Client: What is the target, and where does the binder sit?

Consultant: It is a Chytridiomycetes protein containing a 4'-phosphopantetheinyl transferase domain. The site is largely helical, with an arginine-rich stretch beside aromatic and acidic patches.

Client: The target sequence is: MPILGLGTDIIHIPRLRALLSRHPPARFARRILSPSEREAFAAKFANFRLDQPLPLRQDEDSVTQRRVVTFLAARWAAKEAAFKAMYPTWYLKFSDVSIRNVASGGGKPYLDLNPAVAVKTSVSASHVSMSHDGDYAIAQVVFERSS

The starting 67-residue minibinder is: SDQDIVDEVLDEYIVPLEPLRLEQKAEAAAEGLTPEEAAERVLTKEEIMERAFEKEDELEALLARLQ

Structure prediction before any mutation:
Amino acid sequence: MPILGLGTDIIHIPRLRALLSRHPPARFARRILSPSEREAFAAKFANFRLDQPLPLRQDEDSVTQRRVVTFLAARWAAKEAAFKAMYPTWYLKFSDVSIRNVASGGGKPYLDLNPAVAVKTSVSASHVSMSHDGDYAIAQVVFERSS
Amino acid sequence: SDQDIVDEVLDEYIVPLEPLRLEQKAEAAAEGLTPEEAAERVLTKEEIMERAFEKEDELEALLARLQ
Repeated sequence: MPILGLGTDIIHIPRLRALLSRHPPARFARRILSPSEREAFAAKFANFRLDQPLPLRQDEDSVTQRRVVTFLAARWAAKEAAFKAMYPTWYLKFSDVSIRNVASGGGKPYLDLNPAVAVKTSVSASHVSMSHDGDYAIAQVVFERSS
Repeated sequence: SDQDIVDEVLDEYIVPLEPLRLEQKAEAAAEGLTPEEAAERVLTKEEIMERAFEKEDELEALLARLQ
């Protein structure tokens, strides 16, 4: 199976945190997450005010704030990596890519490519890996082509 | 709906963030800037996203006026 493309992207978590102190996480999520991803995001953080900017000081609820930022950073990196893996042959939109977990949760995430796009681009398989440490989140995406 | 229109326009506007960054990097390289100098000049993805939020506000204001 030939490799259609490979993409990598890195997000600086503190810079995203600063953006989310000016604009609510829900507003940011609306721009980069697909509808199903937004549902998962809201469910995961159901006890947190996603419709309010993050506090400038990180002394309240800081663990949850970090988890919100890291969740969004990883997915942003993954979608940018997916874009890089396919451009300029095809220009992916953020909504064409969904990062999902197995139904039981906690498992390795997988990349779900919009079926219409997969047909148009002849993608036969999609792969994603995400990690974060310290101030950075990184993602890599590979698309395989059927021929 | 008005929100669907805003979402479609913003999806077209936001999605190619990496091409914009690549153009900015190419311009810096053509001017002979080092990678460090280029990094100070190129907008971050967060700055580009903030510009996208400004565009969203403009579109929402325009659509509200048309109602």

Consultant: All structures and binding changes here are computed predictions, not observations. Each design is compared with the reference, the best so far.

Client: What about V15->F + E50->F + E56->R? Binder V15 grazes target F83 and F94. Binder E50 contacts target L19, R22 and H23, and binder E56 pairs with target R27.

Consultant: Predicted binding is far weaker, with no reliable pose. Losing salt bridges to the arginines may matter, but the replacements cannot be separated.

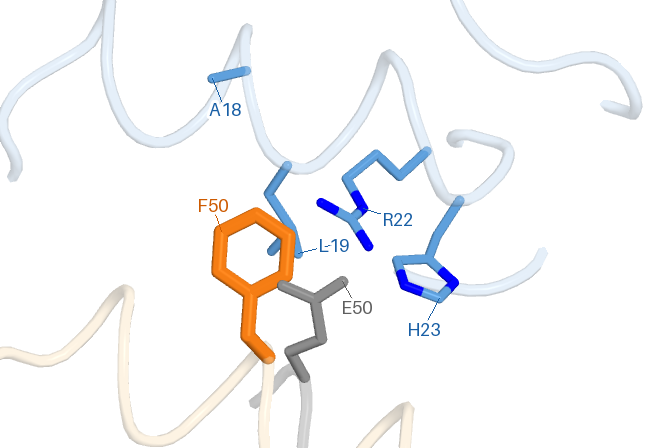
E50->F near target L19, R22 and H23, with the old side chain gray, the new one orange and target residues blue. Dashes in these pictures mark polar contacts in a single prediction; the description keeps to bonds found in a majority of the models.

Client: And L22->E + E50->F + E56->L? Binder L22 rests against target Y87.

Consultant: Predicted affinity falls sharply, and the binder's placement is again uncertain. Both designs remove the acids at 50 and 56, a plausible shared cause.

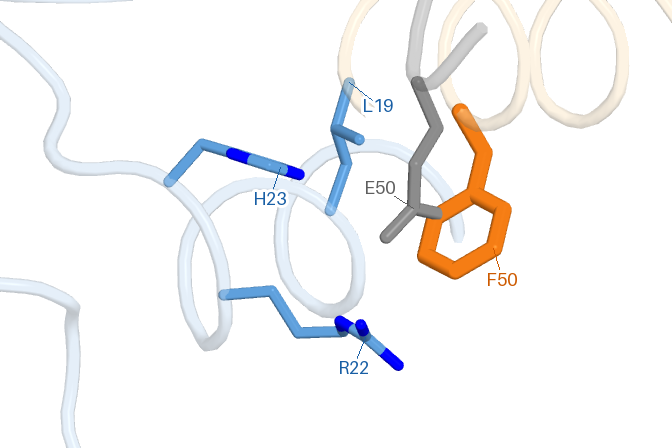
E50->F beside target L19, R22 and H23.

Client: What does E50->P do alone? The glutamate forms a salt bridge with target R22 and a hydrogen bond with H23.

Consultant: It is predicted to impair binding severely, leaving no trustworthy pose. Like phenylalanine, proline cannot replace those bonds, and it may also distort helix 3.

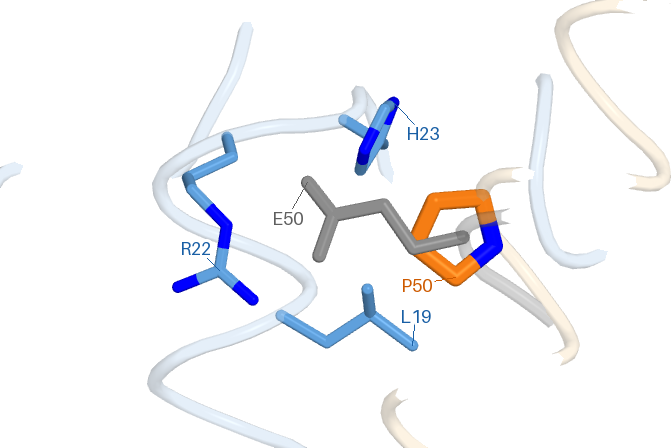
E50->P with target L19, R22 and H23.

Client: How about F53->Q? The ring lies against target H23, R27, F28 and R31.

Consultant: The modelled interaction gets much weaker, and no dependable pose emerges. Polar glutamine probably cannot supply the nonpolar surface this spot favors.

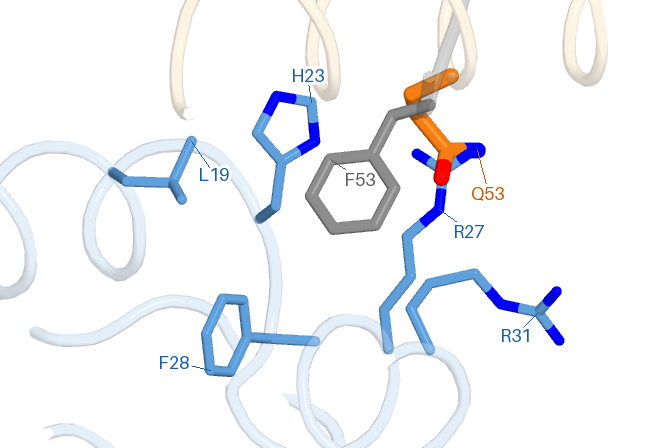
F53->Q, overlaid on the earlier design's pose, near target H23, R27, F28 and R31.

Client: And F53->L, against those same residues?

Consultant: That is predicted to be neutral, so the start remains the reference. Leucine loses target F28 but keeps H23, R27, R31 and the backbone hydrogen bond to R27. A sizeable hydrophobic side chain seems sufficient.

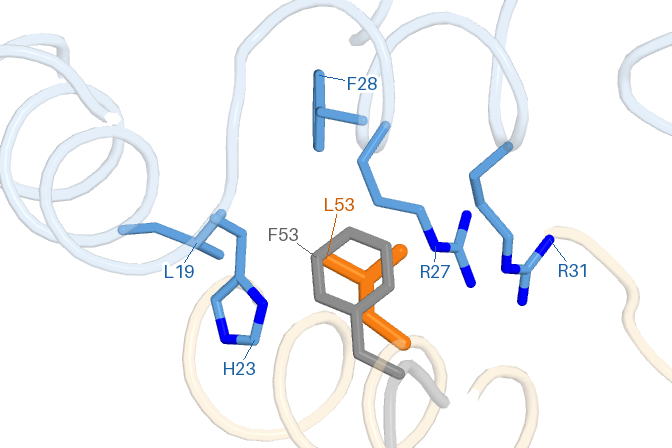
F53->L among target H23, R27, F28 and R31.

Client: What about E18->Y in helix 1? The glutamate pairs with target K84 but sits near the like charges of D9 and E80.

Consultant: Predicted affinity rises, and this becomes the reference. Tyrosine lies against target E80, F83 and F94, while binder V15 and P19 reach target Y91. In this setting, the ring probably helps seat the helix on the aromatic patch.

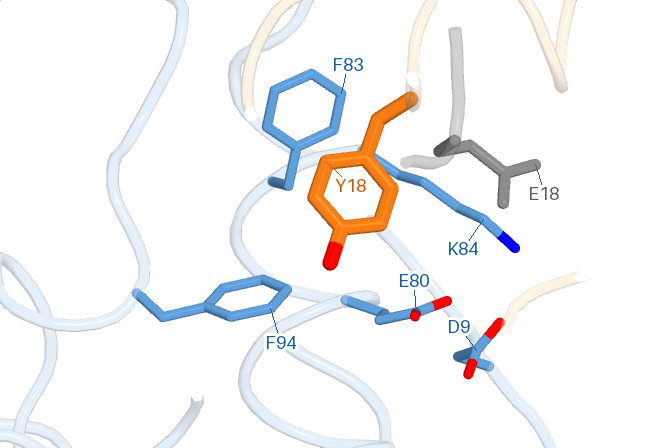
E18->Y with target D9, E80, F83, K84 and F94.

Client: And P19->V? The proline now touches target F83, Y87 and Y91.

Consultant: Predicted binding is much stronger, so V19 joins Y18 in the reference. Valine keeps target Y87 and Y91, and binder Y18 gains a hydrogen bond to target W76. Restoring the backbone NH that proline lacks may let the helix settle better.

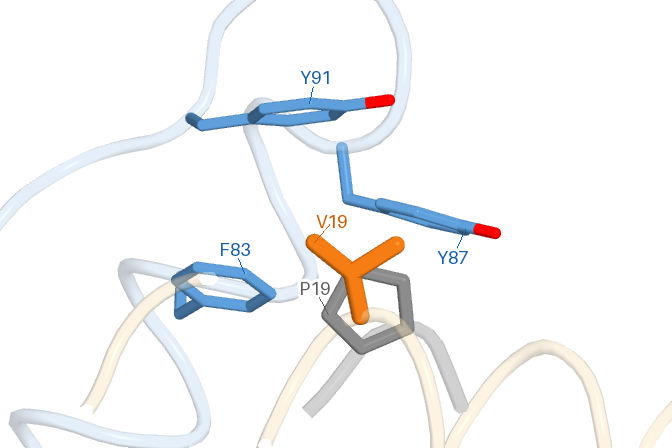
P19->V beside target F83, Y87 and Y91.

Client: What does L22->E do by itself? The leucine contacts target F83, K84 and Y87.

Consultant: Predicted affinity hardly moves, and the reference stays. Glutamate retains only target Y87, while binder V19 picks up F83, perhaps compensating.

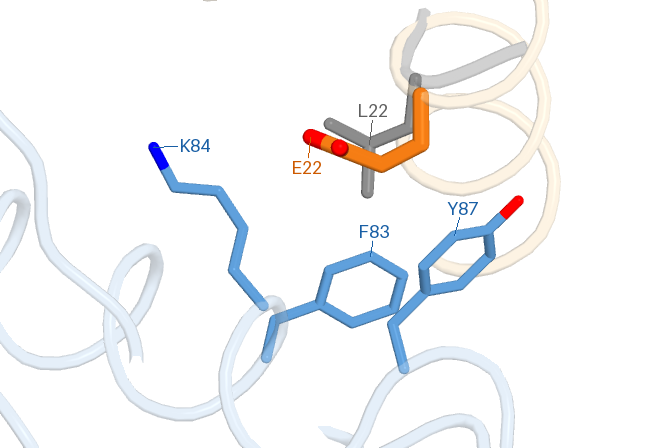
L22->E near target F83, K84 and Y87.

Client: How about K45->F? The lysine forms salt bridges with target D9 and E80, hydrogen-bonds to the I10 backbone, and touches I11 and W76.

Consultant: The modelled interaction gets weaker. Phenylalanine lies against target R15, L16 and W76, giving up those polar bonds. The acidic pocket apparently prefers a positive charge.

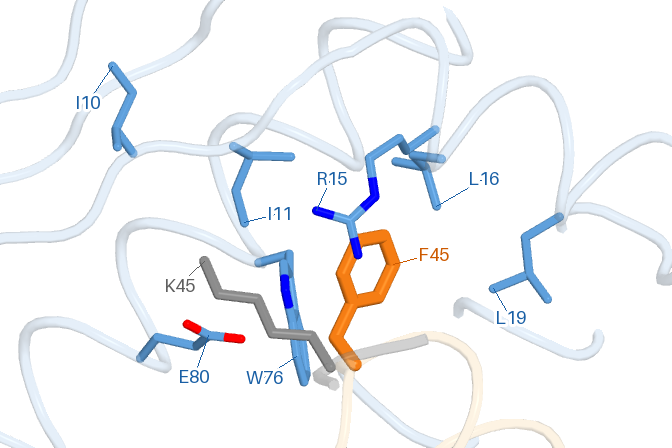
K45->F with target I10, I11, R15, L16, W76 and E80.

Client: And F53->Y, where the ring meets target H23, R27, F28 and R31?

Consultant: Predicted binding is essentially unchanged, so F53 stays. Tyrosine keeps target H23, R27 and R31 and hydrogen-bonds to the F28 backbone. As with leucine, the retained nonpolar bulk is probably what counts.

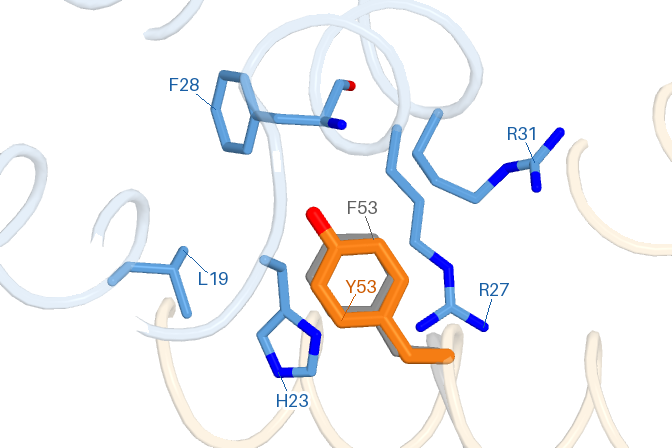
F53->Y against target H23, R27, F28 and R31.

Client: What about L10->Y? The leucine leans on target R31.

Consultant: That is predicted to be strongly deleterious. Tyrosine instead contacts target L92, K93 and F94, hydrogen-bonding to the L92 backbone, while binder D11 loses its bond to target S95. The larger ring may push helix 1 out of position.

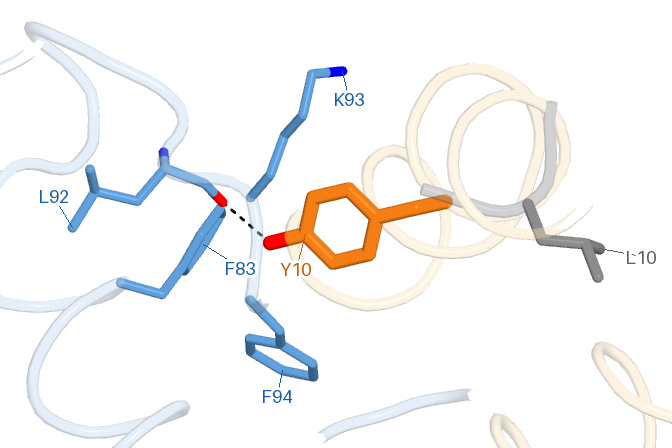
L10->Y, with the old binder overlaid on the new pose, near target F83, L92, K93 and F94.

Client: And V19->I + K45->W + F53->T? These positions meet target Y87 and Y91, the D9 and E80 pocket, and the surface around F28, respectively.

Consultant: Predicted affinity falls steeply. Isoleucine keeps both tyrosines, tryptophan trades the salt bridges for packing on target R15, L16, L19 and W76, and threonine loses F28 while hydrogen-bonding to R31. Lost charge at 45 and lost bulk at 53 are plausible causes, though neither is isolated.

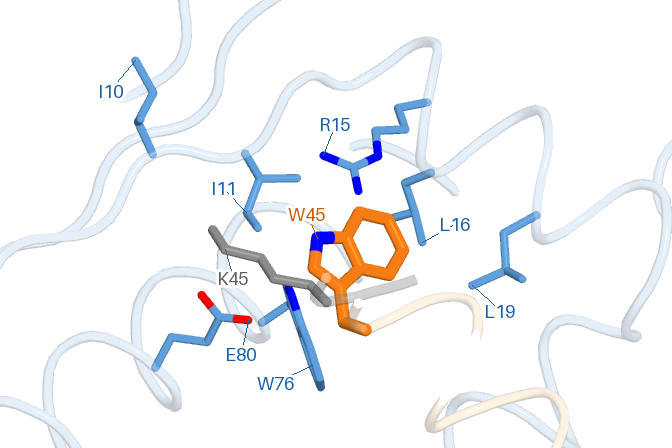
K45->W among target I10, I11, R15, L16, L19, W76 and E80.

Client: What about P16->E + Y18->L + L22->E? Binder P16 has no lasting target contact. Y18 hydrogen-bonds to target W76 and E80 and touches F83 and F94, while L22 meets F83, K84 and Y87.

Consultant: The combination is predicted to improve binding and becomes the reference. L18 keeps target F83 and F94, E22 keeps Y87, and E16 stays off the interface. Binder R21 gains a salt bridge to target E80 as binder K45 loses its own. Removing another proline may help the helix, but no single replacement can take the credit.

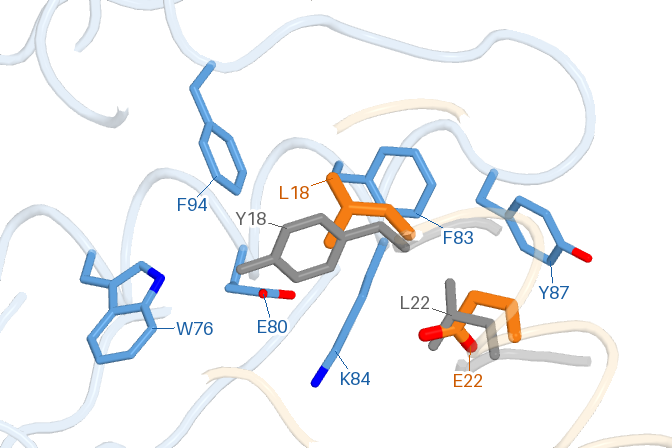
Y18->L and L22->E with target W76, E80, F83, K84, Y87 and F94.

Client: And L10->W + E12->D + V15->F? Binder L10 touches target R31, E12 brushes K93, and V15 contacts Y91 and K93.

Consultant: The modelled interaction gets far weaker. W10 keeps target R31, D12 makes no lasting contact, and F15 meets F83 and Y91. Binder D11 loses target S95, and binder I14 loses R31 and F94. Crowding by the rings could explain this, though the individual effects are unknown.

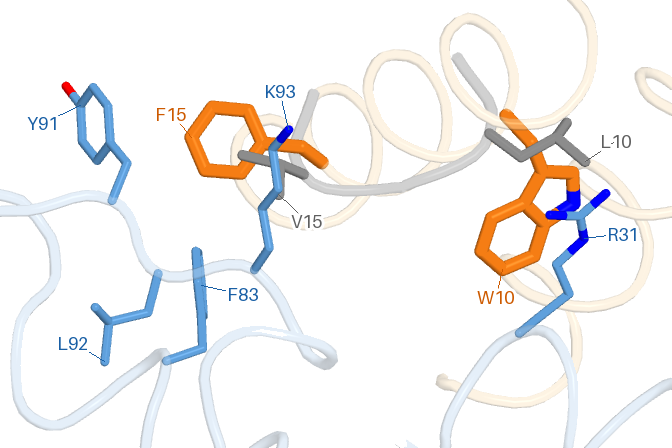
V15->F and L10->W near target R31, F83, Y91, L92 and K93.

Client: How about L62->E? That leucine has no consistent contact with the target.

Consultant: It is predicted to be neutral and is not kept. Glutamate also stays clear of the target, which probably explains the indifference.

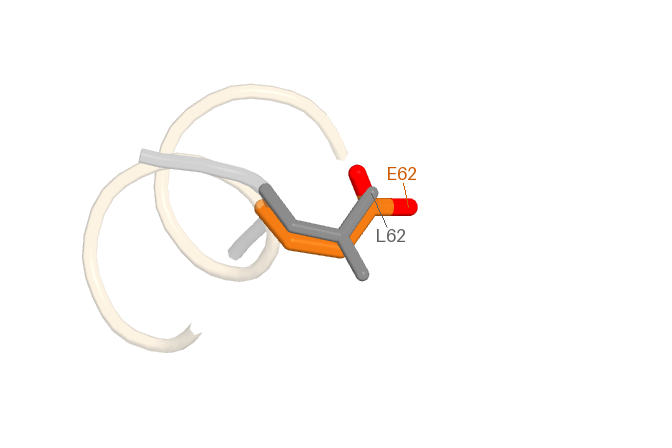
L62->E, with no target residue close enough to draw.

Client: And L18->E? The leucine rests on target F83 and F94.

Consultant: Predicted affinity stays about level, so L18 remains. Glutamate keeps both contacts but sits near target E80, and binder R21 loses its salt bridge there. The contacts do not explain this tolerance. The earlier predicted gain from replacing E18 may depend on the surrounding helix.

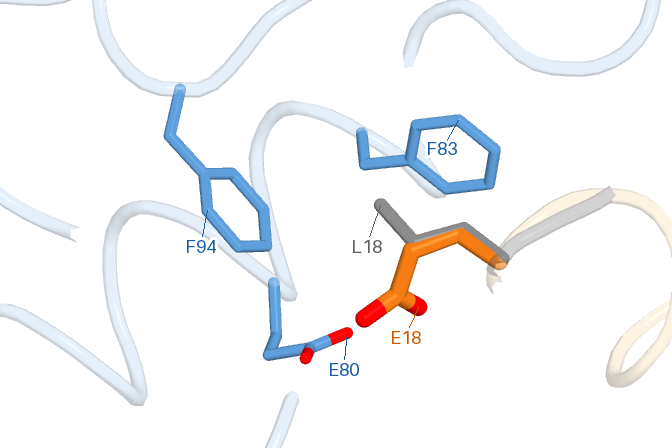
L18->E beside target E80, F83 and F94.

Client: Which design is best overall?

Consultant: The one carrying P16->E + E18->L + P19->V + L22->E. Its predicted binding is far stronger than the start's, and its interface is modelled with confidence.

Its sequence is: SDQDIVDEVLDEYIVELLVLREEQKAEAAAEGLTPEEAAERVLTKEEIMERAFEKEDELEALLARLQ

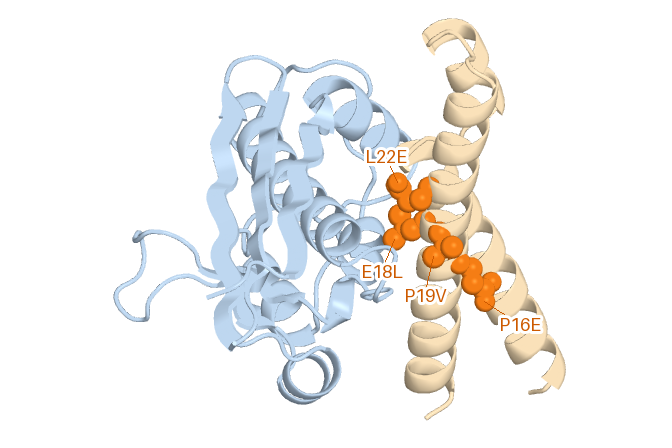
The final complex, with the target pale blue, the binder pale orange and side chains that differ from the start as orange spheres.

Client: So what does this target want from a binder?

Consultant: On binder helix 3, the predictions favor lysine at 45 for the pocket at target D9, glutamate at 50 for target R22 and H23, and phenylalanine, leucine or tyrosine at 53. Binder D7, E46, E56 and D57 also pair with target arginines, and M49 packs near target F28, though none is tested alone.

On helix 1, they favor moderate hydrophobic side chains, with binder L10, I14, V15 and V19 spanning target R31 and the aromatic patch of F83, Y87, Y91 and F94. Binder positions 18 and 22 can tolerate glutamate. The predictions argue against proline at 19 or 50, glutamine at 53, and aromatic rings at 10 or 45.